Designing a nanobody against a VacJ-like protein

How does a binder grip a surface that mixes oily side chains, acidic groups and exposed backbone? Covering nonpolar surface pays, but every polar group stripped of water needs a new partner. That is the problem posed by this site, formed mostly of helices and loops, on a VacJ-like protein from Neisseriaceae.

Target sequence: MYFVDRTAVVLKPTARFLEWLKSTDENMPDLTIEQLRANCSVFLVPQFDEPEAVVSYFDERYRQIFEAELAGWDIDKDKWPQDMGLKAFWEFFDIEIHDIVLNMEEAELNITPVFDNMM

Starting nanobody: QVQLQESGGGLVQAGGSLRLSCAASGNIGFRDYMGWYRQAPGKEREFVAGITFRGSAKYADSVKGRFTISRDNAKNTVYLQMNSLKPEDTAVYYCAVGLGFGSLDVESMSYWGQGTQVTVSS

Backbone model:
């Protein structure tokens, strides 16, 4: 069991995200916030001294993350929110910060680049 | 995990049609997407079509208007309806599942089926 020199940040969709899903013609009427949060993205970020630095880290990188999260639901960018700014991002998502990250395996993590060819 | 089994491949004359099916066993989540990829002899595996849980679909330019991807979430199955088939469509067709974050690249897919041969004769 090994420590990882990263902080884990869970990106949690909010009720505002669920509103967007339900407002499109393609969304699932029965979807609950619990189902939406059942499998959140987890980001490994640098270890910062203060939680505010985690927010700033996302502020500088939010647009690609926002687009990737929406593309997993609807490829058609015409269905995406008209306002994709920083304020909208933080209305769509909360974060949950976890400083203790452990690798249970003896092997090192394998990493692969995320490509820009998004849906 | 996820296990994928393709079916519906075969030999067909140019201009004909085939319907491929891919049955998934295991957990497919709301954020997972499914796709069809193909590999002809001597070529790299290429994207054909992908579909999200909600049914939002994307196609490679080479198949647009001829192929239709669809998904039955109750049966955990994805389909590829292939119409107006050409000899250039001859390949092994693979079903795949991607575990999120919007990429359809071959390298981003987490689970693969064993493939089904499609042969289009002239």
């Amino acid at each position: 069991m090994y420590f990882v020199d990263r902080t884990a940040v869970v990106l949690k969709p909010t009720a505002r995200f669920l509103e967007w899903l339900k407002s499109t013609d393609e969304n699932m009427p029965d979807l609950t916030i619990e189902q939406l949060r059942a499998n959140c993205s987890v980001f490994l970020v640098p270890q910062f001294d203060e939680p505010e630095a985690v927010v700033s880290y996302f502020d500088e990188r939010y647009r690609q993350i926002f687009e990737a999260e929406l593309a997993g639901w609807d490829i058609d960018k015409d269905k995406w929110p008209q306002d994709m700014g920083l304020k909208a991002f933080w209305e769509f998502f909360d974060i949950e910060i976890h400083d203790i990250v452990l690798n249970m395996e003896e092997a090192e993590l394998n990493i692969t680049p995320v490509f820009d060819n998004m849906m | 995990q996820v296990q994928l089994q393709e079916s519906g491949g075969g030999l067909v004359q140019a201009g004909g049609s085939l319907r491929l099916s891919c049955a998934a066993s295991g957990n497919i989540g709301f954020r997972d997407y499914m796709g069809w990829y193909r590999q002809a002899p001597g070529k790299e595996r290429e994207f054909v079509a992908g579909i999200t849980f909600r049914g939002s679909a994307k196609y490679a330019d080479s198949v647009k208007g001829r192929f239709t991807i669809s998904r039955d979430n109750a049966k955990n199955t994805v389909y590829l309806q292939m119409n107006s088939l050409k000899p250039e469509d001859t390949a092994v067709y693979y079903c795949a599942v991607g575990l999120g974050f919007g990429s359809l690249d071959v390298e981003s897919m987490s689970y693969w089926g064993q493939g089904t041969q499609v042969t289009v004769s002239s």

All structures and binding effects here are computed predictions, not experimental findings. Residues are numbered sequentially along each chain, without an antibody numbering scheme. Each variant is made from, and compared with, the best design so far, and its mutations carry forward only where stated.

1. Q: Binder Tyr33, in CDR1, rests against target Met119, while binder Ser108, in CDR3, has no steady partner. Do Y33N and S108D rate as positive, negative or null for affinity?
A: Strongly negative, by prediction. No reliable binding pose emerges. Losing the aromatic ring may matter, but the added charge cannot be excluded.

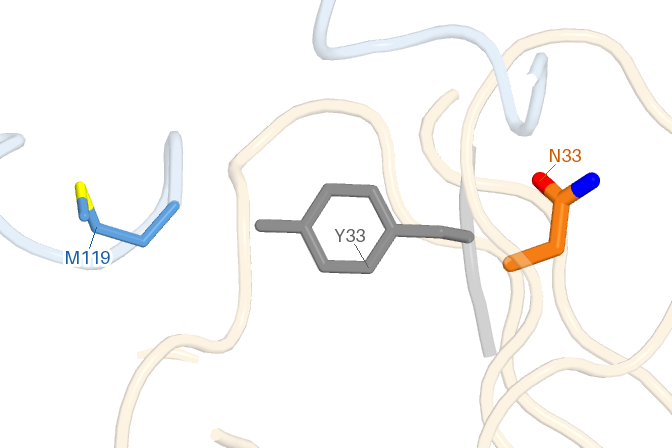
Y33N beside target Met119, with the old side chain gray, the new one orange and the target blue. Throughout, dashed lines are the polar contacts of just the one model drawn; the text follows the consensus of the predictions, so the two can differ.

2. Q: In CDR2, Arg54 lies against target Leu21 and Trp73, hydrogen-bonds to their backbones and to Thr24, and forms a salt bridge with Asp74. Binder Ala57 grazes target Ile75. Would R54T with A57V outcompete the starting design?
A: No, it is predicted to lose badly. The complex becomes uncertain, perhaps because threonine covers too little of the surface arginine occupied.

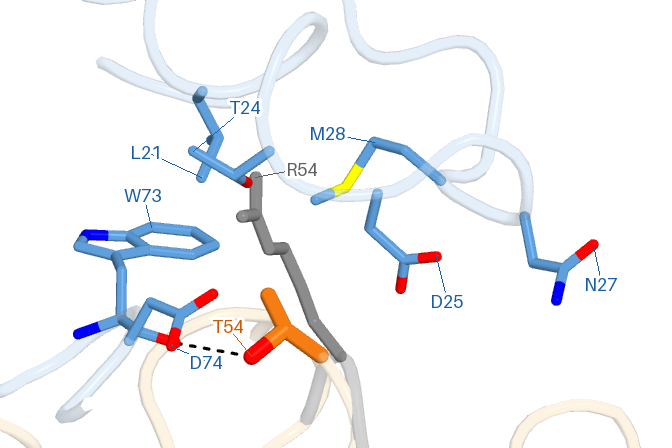
R54T among target Leu21, Thr24, Trp73 and Asp74.

3. Q: Y33P and S108I again replace the ring on target Met119 and the unpartnered serine. What is the expected outcome?
A: Likely much impaired, with no dependable pose. Proline removes both the ring and a backbone NH, which could disturb the end of CDR1.

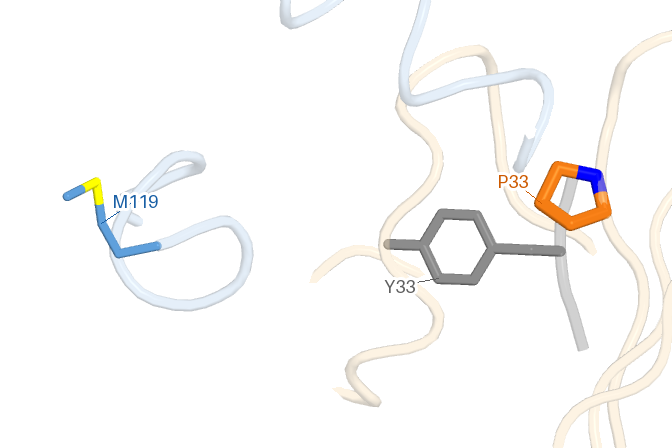
Y33P beside target Met119.

4. Q: Binder Ser56 touches target Asp74 and Ile75, hydrogen-bonding to the latter's backbone. Binder Gly102 shares a backbone hydrogen bond with target Met119. Do S56D and G102V hurt binding?
A: Yes, severely in the model, which cannot place the binder with confidence. A new carboxylate beside target Asp74 plausibly brings repulsion.

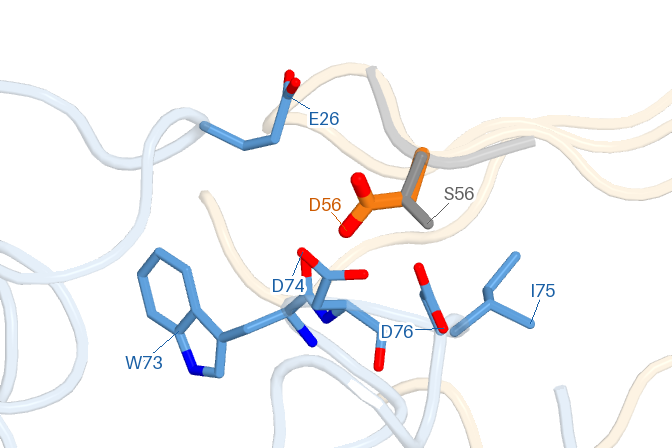
S56D, overlaid on the earlier pose, near target Asp74, Ile75 and Asp76.

5. Q: Binder Arg31 forms a salt bridge with target Glu69 and hydrogen-bonds to Ser41 and the Asn39 backbone. How does R31H rate, together with G102E at the glycine bonded to target Met119?
A: Sharply negative for predicted affinity. No clear pose remains. Histidine, shorter and mostly neutral, probably cannot reproduce arginine's network, and glutamate adds charge near an acidic surface.

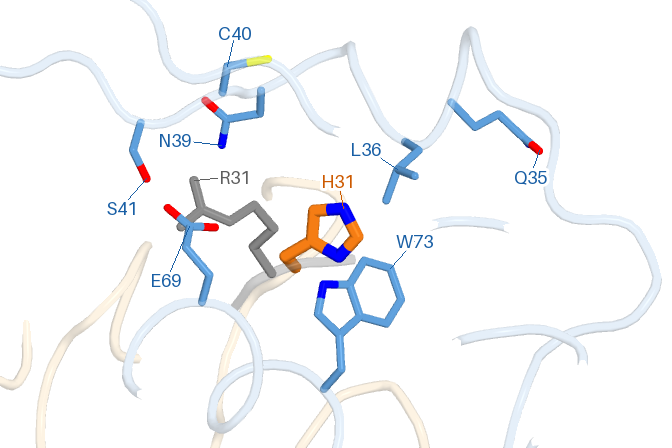
R31H, overlaid on the earlier pose, near target Asn39, Ser41 and Glu69.

6. Q: Binder Ser56 bonds to the target's Ile75 backbone, and binder Asp105 leans on target Asn117. Would S56P with D105Y outcompete the best design so far?
A: No, it is expected to lose heavily, and its placement is unresolved. Proline lacks serine's hydrogen-bond donors and may distort CDR2.

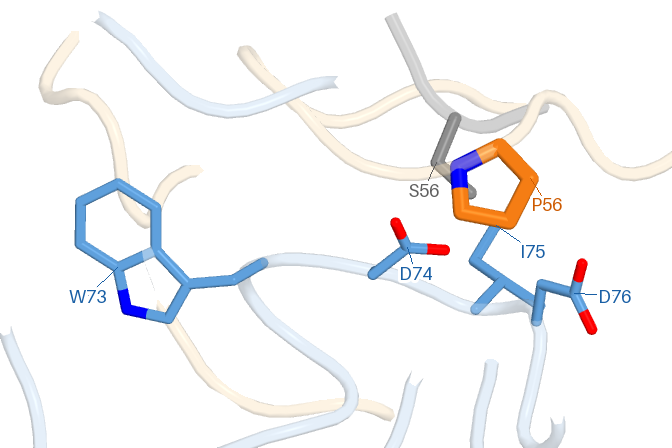
S56P, overlaid on the earlier pose, near target Asp74 and Ile75.

7. Q: Y33F and G102F alter two residues that contact target Met119. What should we expect?
A: Likely comparable binding, so neither is kept. Binder Phe33 has no steady contact, while Phe102 meets target Ser41, Phe43, Ala68, Val114 and Phe115. Binder Phe101 trades target Phe43 and Ala68 for Ala71, Gly72 and Ile75. Gains and losses may cancel, and position 102 can evidently accommodate bulk.

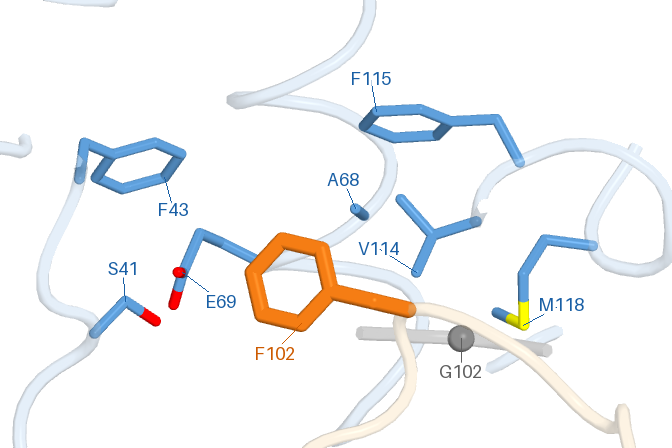
G102F among target Ser41, Phe43, Ala68, Val114 and Phe115.

8. Q: Binder Phe53 sits on target Met28, and binder Arg54 makes polar bonds to target Leu21, Thr24, Trp73 and Asp74. Do F53W and R54I hurt binding?
A: No, they are predicted to help, and both carry forward. Trp53 covers target Pro29 and Leu31, Ile54 nestles among target Leu21, Met28, Trp73 and Asp74, and binder Arg31 adds packing against target Asn39. Nonpolar contact apparently can replace the bonds of Arg54, and isoleucine offers more of it than threonine.

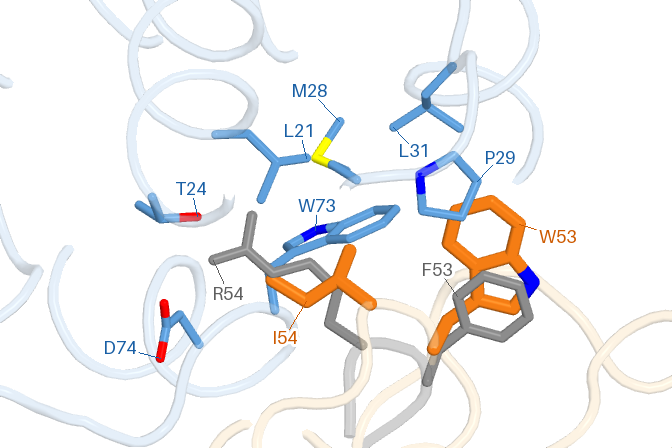
F53W and R54I near target Leu21, Met28, Pro29, Leu31 and Trp73.

9. Q: Binder Thr52 hydrogen-bonds to the target's Trp73 backbone and touches Trp73 and Ile75. Binder Gly102 now only skims target Ala68, Ala71 and Met118. Are T52V and G102D positive, negative or null?
A: Very negative, the prediction says, with no trustworthy pose. Valine keeps threonine's shape without its hydroxyl, so the lost bond is one suspect and the new acid another.

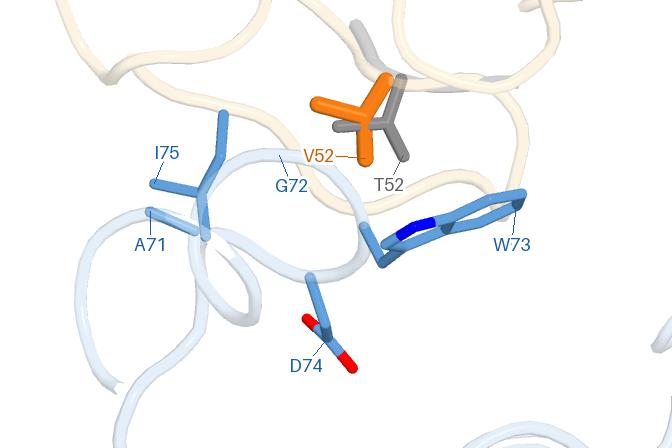
T52V beside target Trp73 and Ile75.

10. Q: Binder Tyr33 now bonds to the target's Ala71 backbone, while binder Phe101 lies across target Phe43, Ala68, Glu69 and Val114. Would Y33V with F101S outcompete the best design so far?
A: No, it is predicted to lose. Val33 finds no steady partner, and Ser101 merely brushes target Ala68 and Met118. Both side chains seem too short for the job.

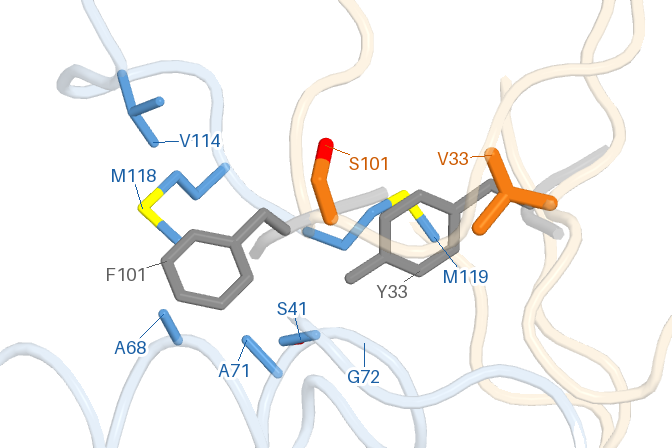
Y33V and F101S near target Ala68, Ala71, Val114 and Met118.

11. Q: Binder Phe30 contacts target Leu31, Gln35 and Trp73, and binder Arg31 holds target Asn39, Ser41 and Glu69. What is expected of F30R with R31S?
A: Likely far weaker binding, without a settled pose. An arginine one position earlier apparently cannot make up for losing both the nonpolar contact and the original polar network.

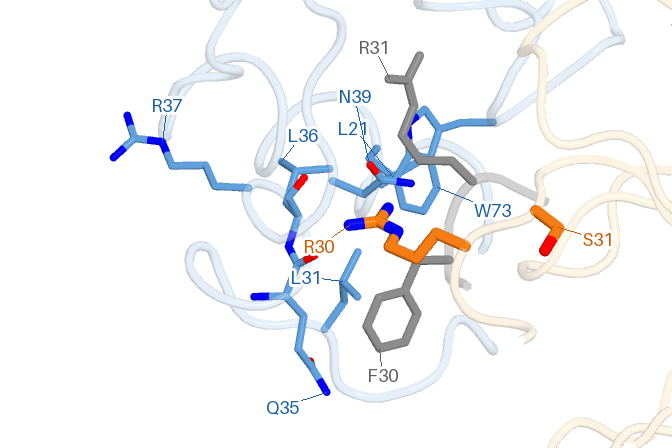
F30R and R31S, overlaid on the earlier pose, near target Leu31, Gln35, Asn39 and Trp73.

12. Q: Binder Tyr33 bonds to the target's Ala71 backbone, and binder Ser56 to target Asp74 and the Ile75 backbone. Do Y33T and S56Q hurt binding?
A: Yes, the computed loss is large and the pose doubtful. Threonine may fall short of its partner, while glutamine may be too long for serine's close bonds.

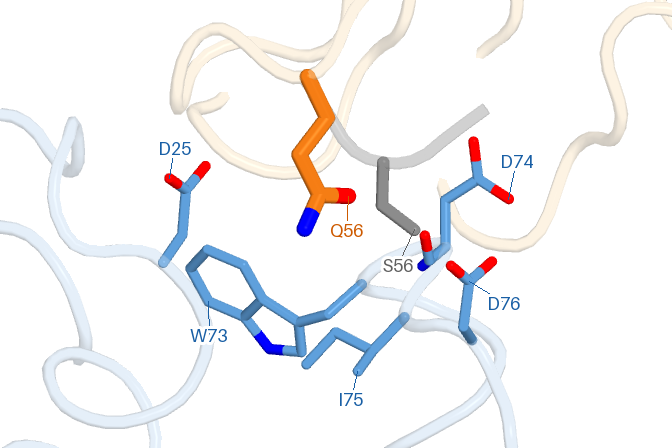
S56Q near target Asp74, Ile75 and Asp76.

13. Q: In CDR3, neither Leu104 nor Ser108 currently has a steady target contact. How do L104F and S108Y rate for affinity?
A: Positive, by prediction, and both are kept. Phe104 reaches target Ile75, while Tyr108 lies against target Pro113 and Val114 and hydrogen-bonds to their backbones. The larger side chains probably extend the interface, though their shares cannot be separated.

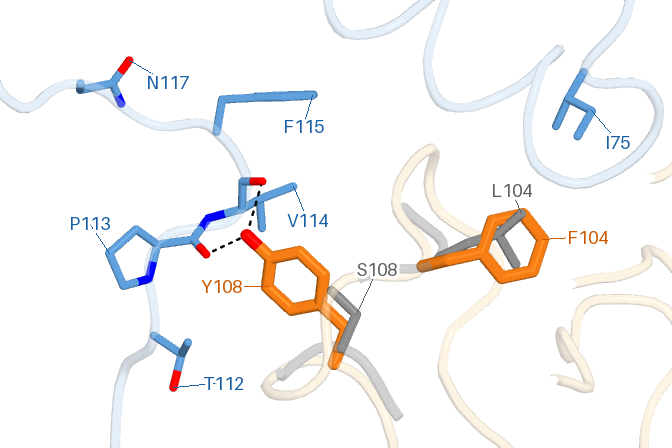
L104F and S108Y near target Ile75, Pro113 and Val114.

14. Q: Binder Phe30 touches target Leu31, Gln35 and Trp73, and binder Trp53 rests on target Pro29. Would F30I with W53Y outcompete the best design so far?
A: Yes, it is predicted to win, and both mutations carry forward. Ile30 retains target Gln35 and Trp73, and Tyr53 retains target Pro29. With no new partners, the contacts do not explain the gain.

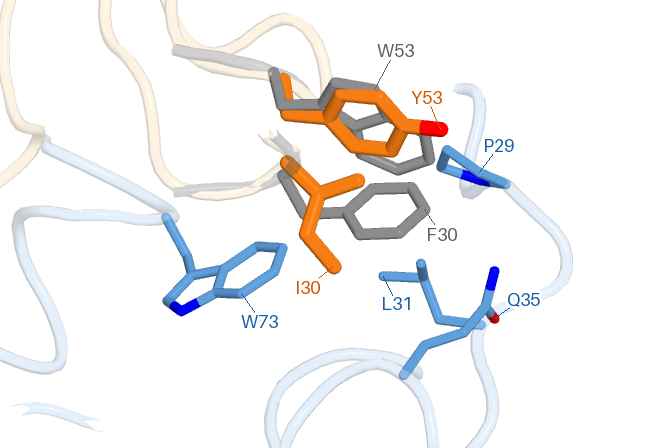
F30I and W53Y near target Pro29, Leu31, Gln35 and Trp73.

15. Q: Binder Asp32 has no regular partner, and binder Gly100 grazes target Ala68 and Gly72. What is the expected outcome of D32N with G100Y?
A: Likely greatly impaired. Asn32 stays unengaged, and Tyr100 only skims target Ser41, Ala68 and Glu69. The binder shifts, its Tyr33 leaving target Ala71 and Gly72 and its Lys58 leaving target Ile75. There may be no room for a ring at position 100.

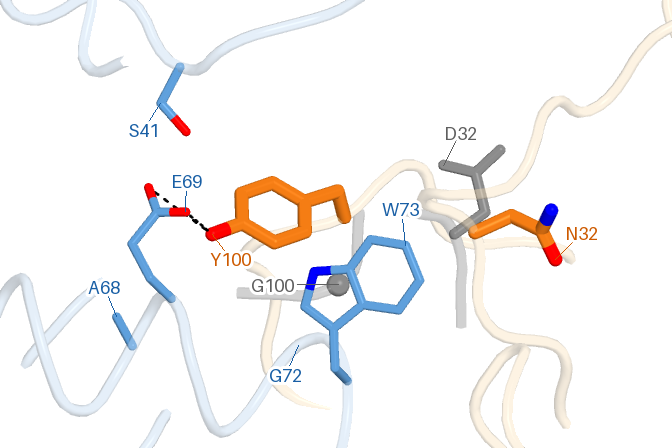
D32N and G100Y with target Ser41, Ala68, Glu69 and Gly72.

16. Q: Binder Ile54 fits among target Leu21, Pro29, Trp73 and Asp74, while binder Ser103 brushes target Phe115. Do I54F and S103R hurt binding?
A: Yes, predicted binding falls steeply. Phe54 exchanges target Leu21 and Asp74 for Met28 and Leu31, and Arg103 bonds to the target's Val114 backbone. Binder Ile30 and Thr52 lose their packing against target Gln35 and Trp73, respectively. The ring may crowd its neighbors, though arginine could contribute.

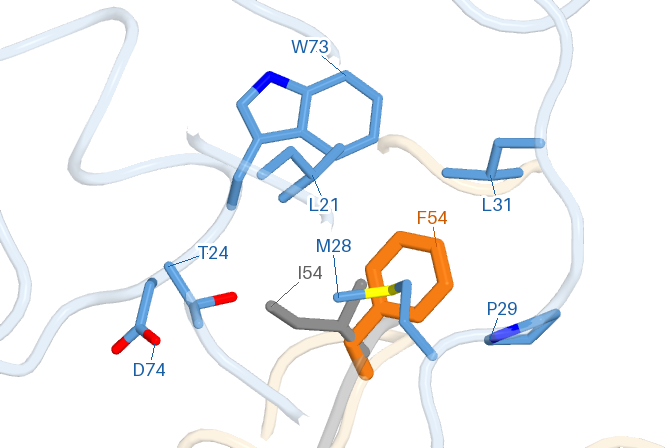
I54F among target Leu21, Met28, Pro29, Leu31 and Trp73.

17. Q: Binder Phe104 presses on target Ile75, which binder Ala57 only grazes. Are A57S and F104L positive, negative or null?
A: Negative, in the model. Ser57 still grazes target Ile75, but Leu104 turns to target Met119. Binder Tyr33 gains a bond to the target's Gly72 backbone, and binder Thr52 meets target Ile75. These additions apparently fail to repay the lost ring, although the serine may also cost something.

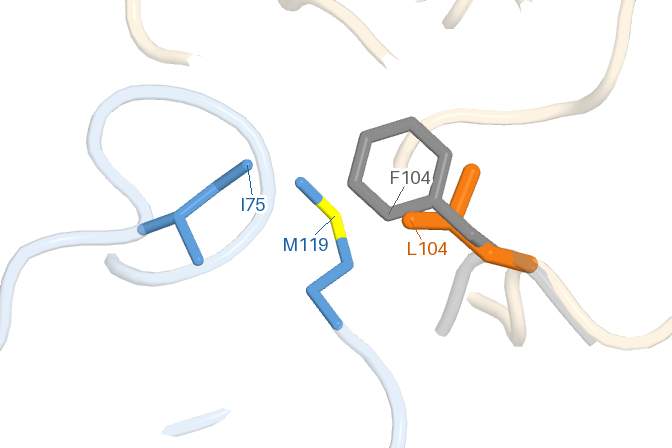
F104L with target Ile75 and Met119.

The best design overall is variant 14, which carries F30I, F53Y, R54I, L104F and S108Y relative to the start. It is predicted to bind far better than the starting nanobody, through a confidently modelled interface.

Final sequence: QVQLQESGGGLVQAGGSLRLSCAASGNIGIRDYMGWYRQAPGKEREFVAGITYIGSAKYADSVKGRFTISRDNAKNTVYLQMNSLKPEDTAVYYCAVGLGFGSFDVEYMSYWGQGTQVTVSS

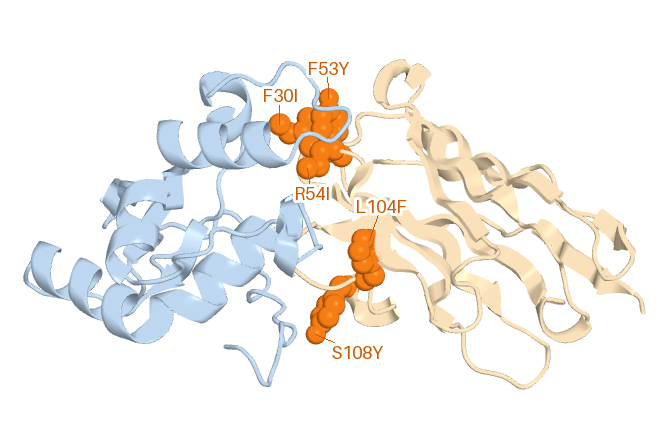
The final complex, with the target pale blue, the binder pale orange and side chains that differ from the start as orange spheres.

What, then, does this target want? Because the mutations come in pairs, preferences at single positions are inferences. The predictions favor keeping the binder's polar anchors: Arg31 for target Asn39, Ser41 and Glu69, and the small hydroxyl residues Thr52 and Ser56 along target Trp73 to Ile75.

Around these, they favor isoleucine at binder positions 30 and 54, both against target Trp73, and a set of aromatic rings: Tyr33 on target Ala71 and Gly72, Tyr53 on target Pro29, Phe101 on target Phe43 and Ala68, Phe104 on target Ile75, and Tyr108 along target Pro113 to Phe115. They disfavor variants that replace the polar anchors, remove the ring at binder position 33, 101 or 104, put a ring at 54 or 100, or add an acid at 56 or 102.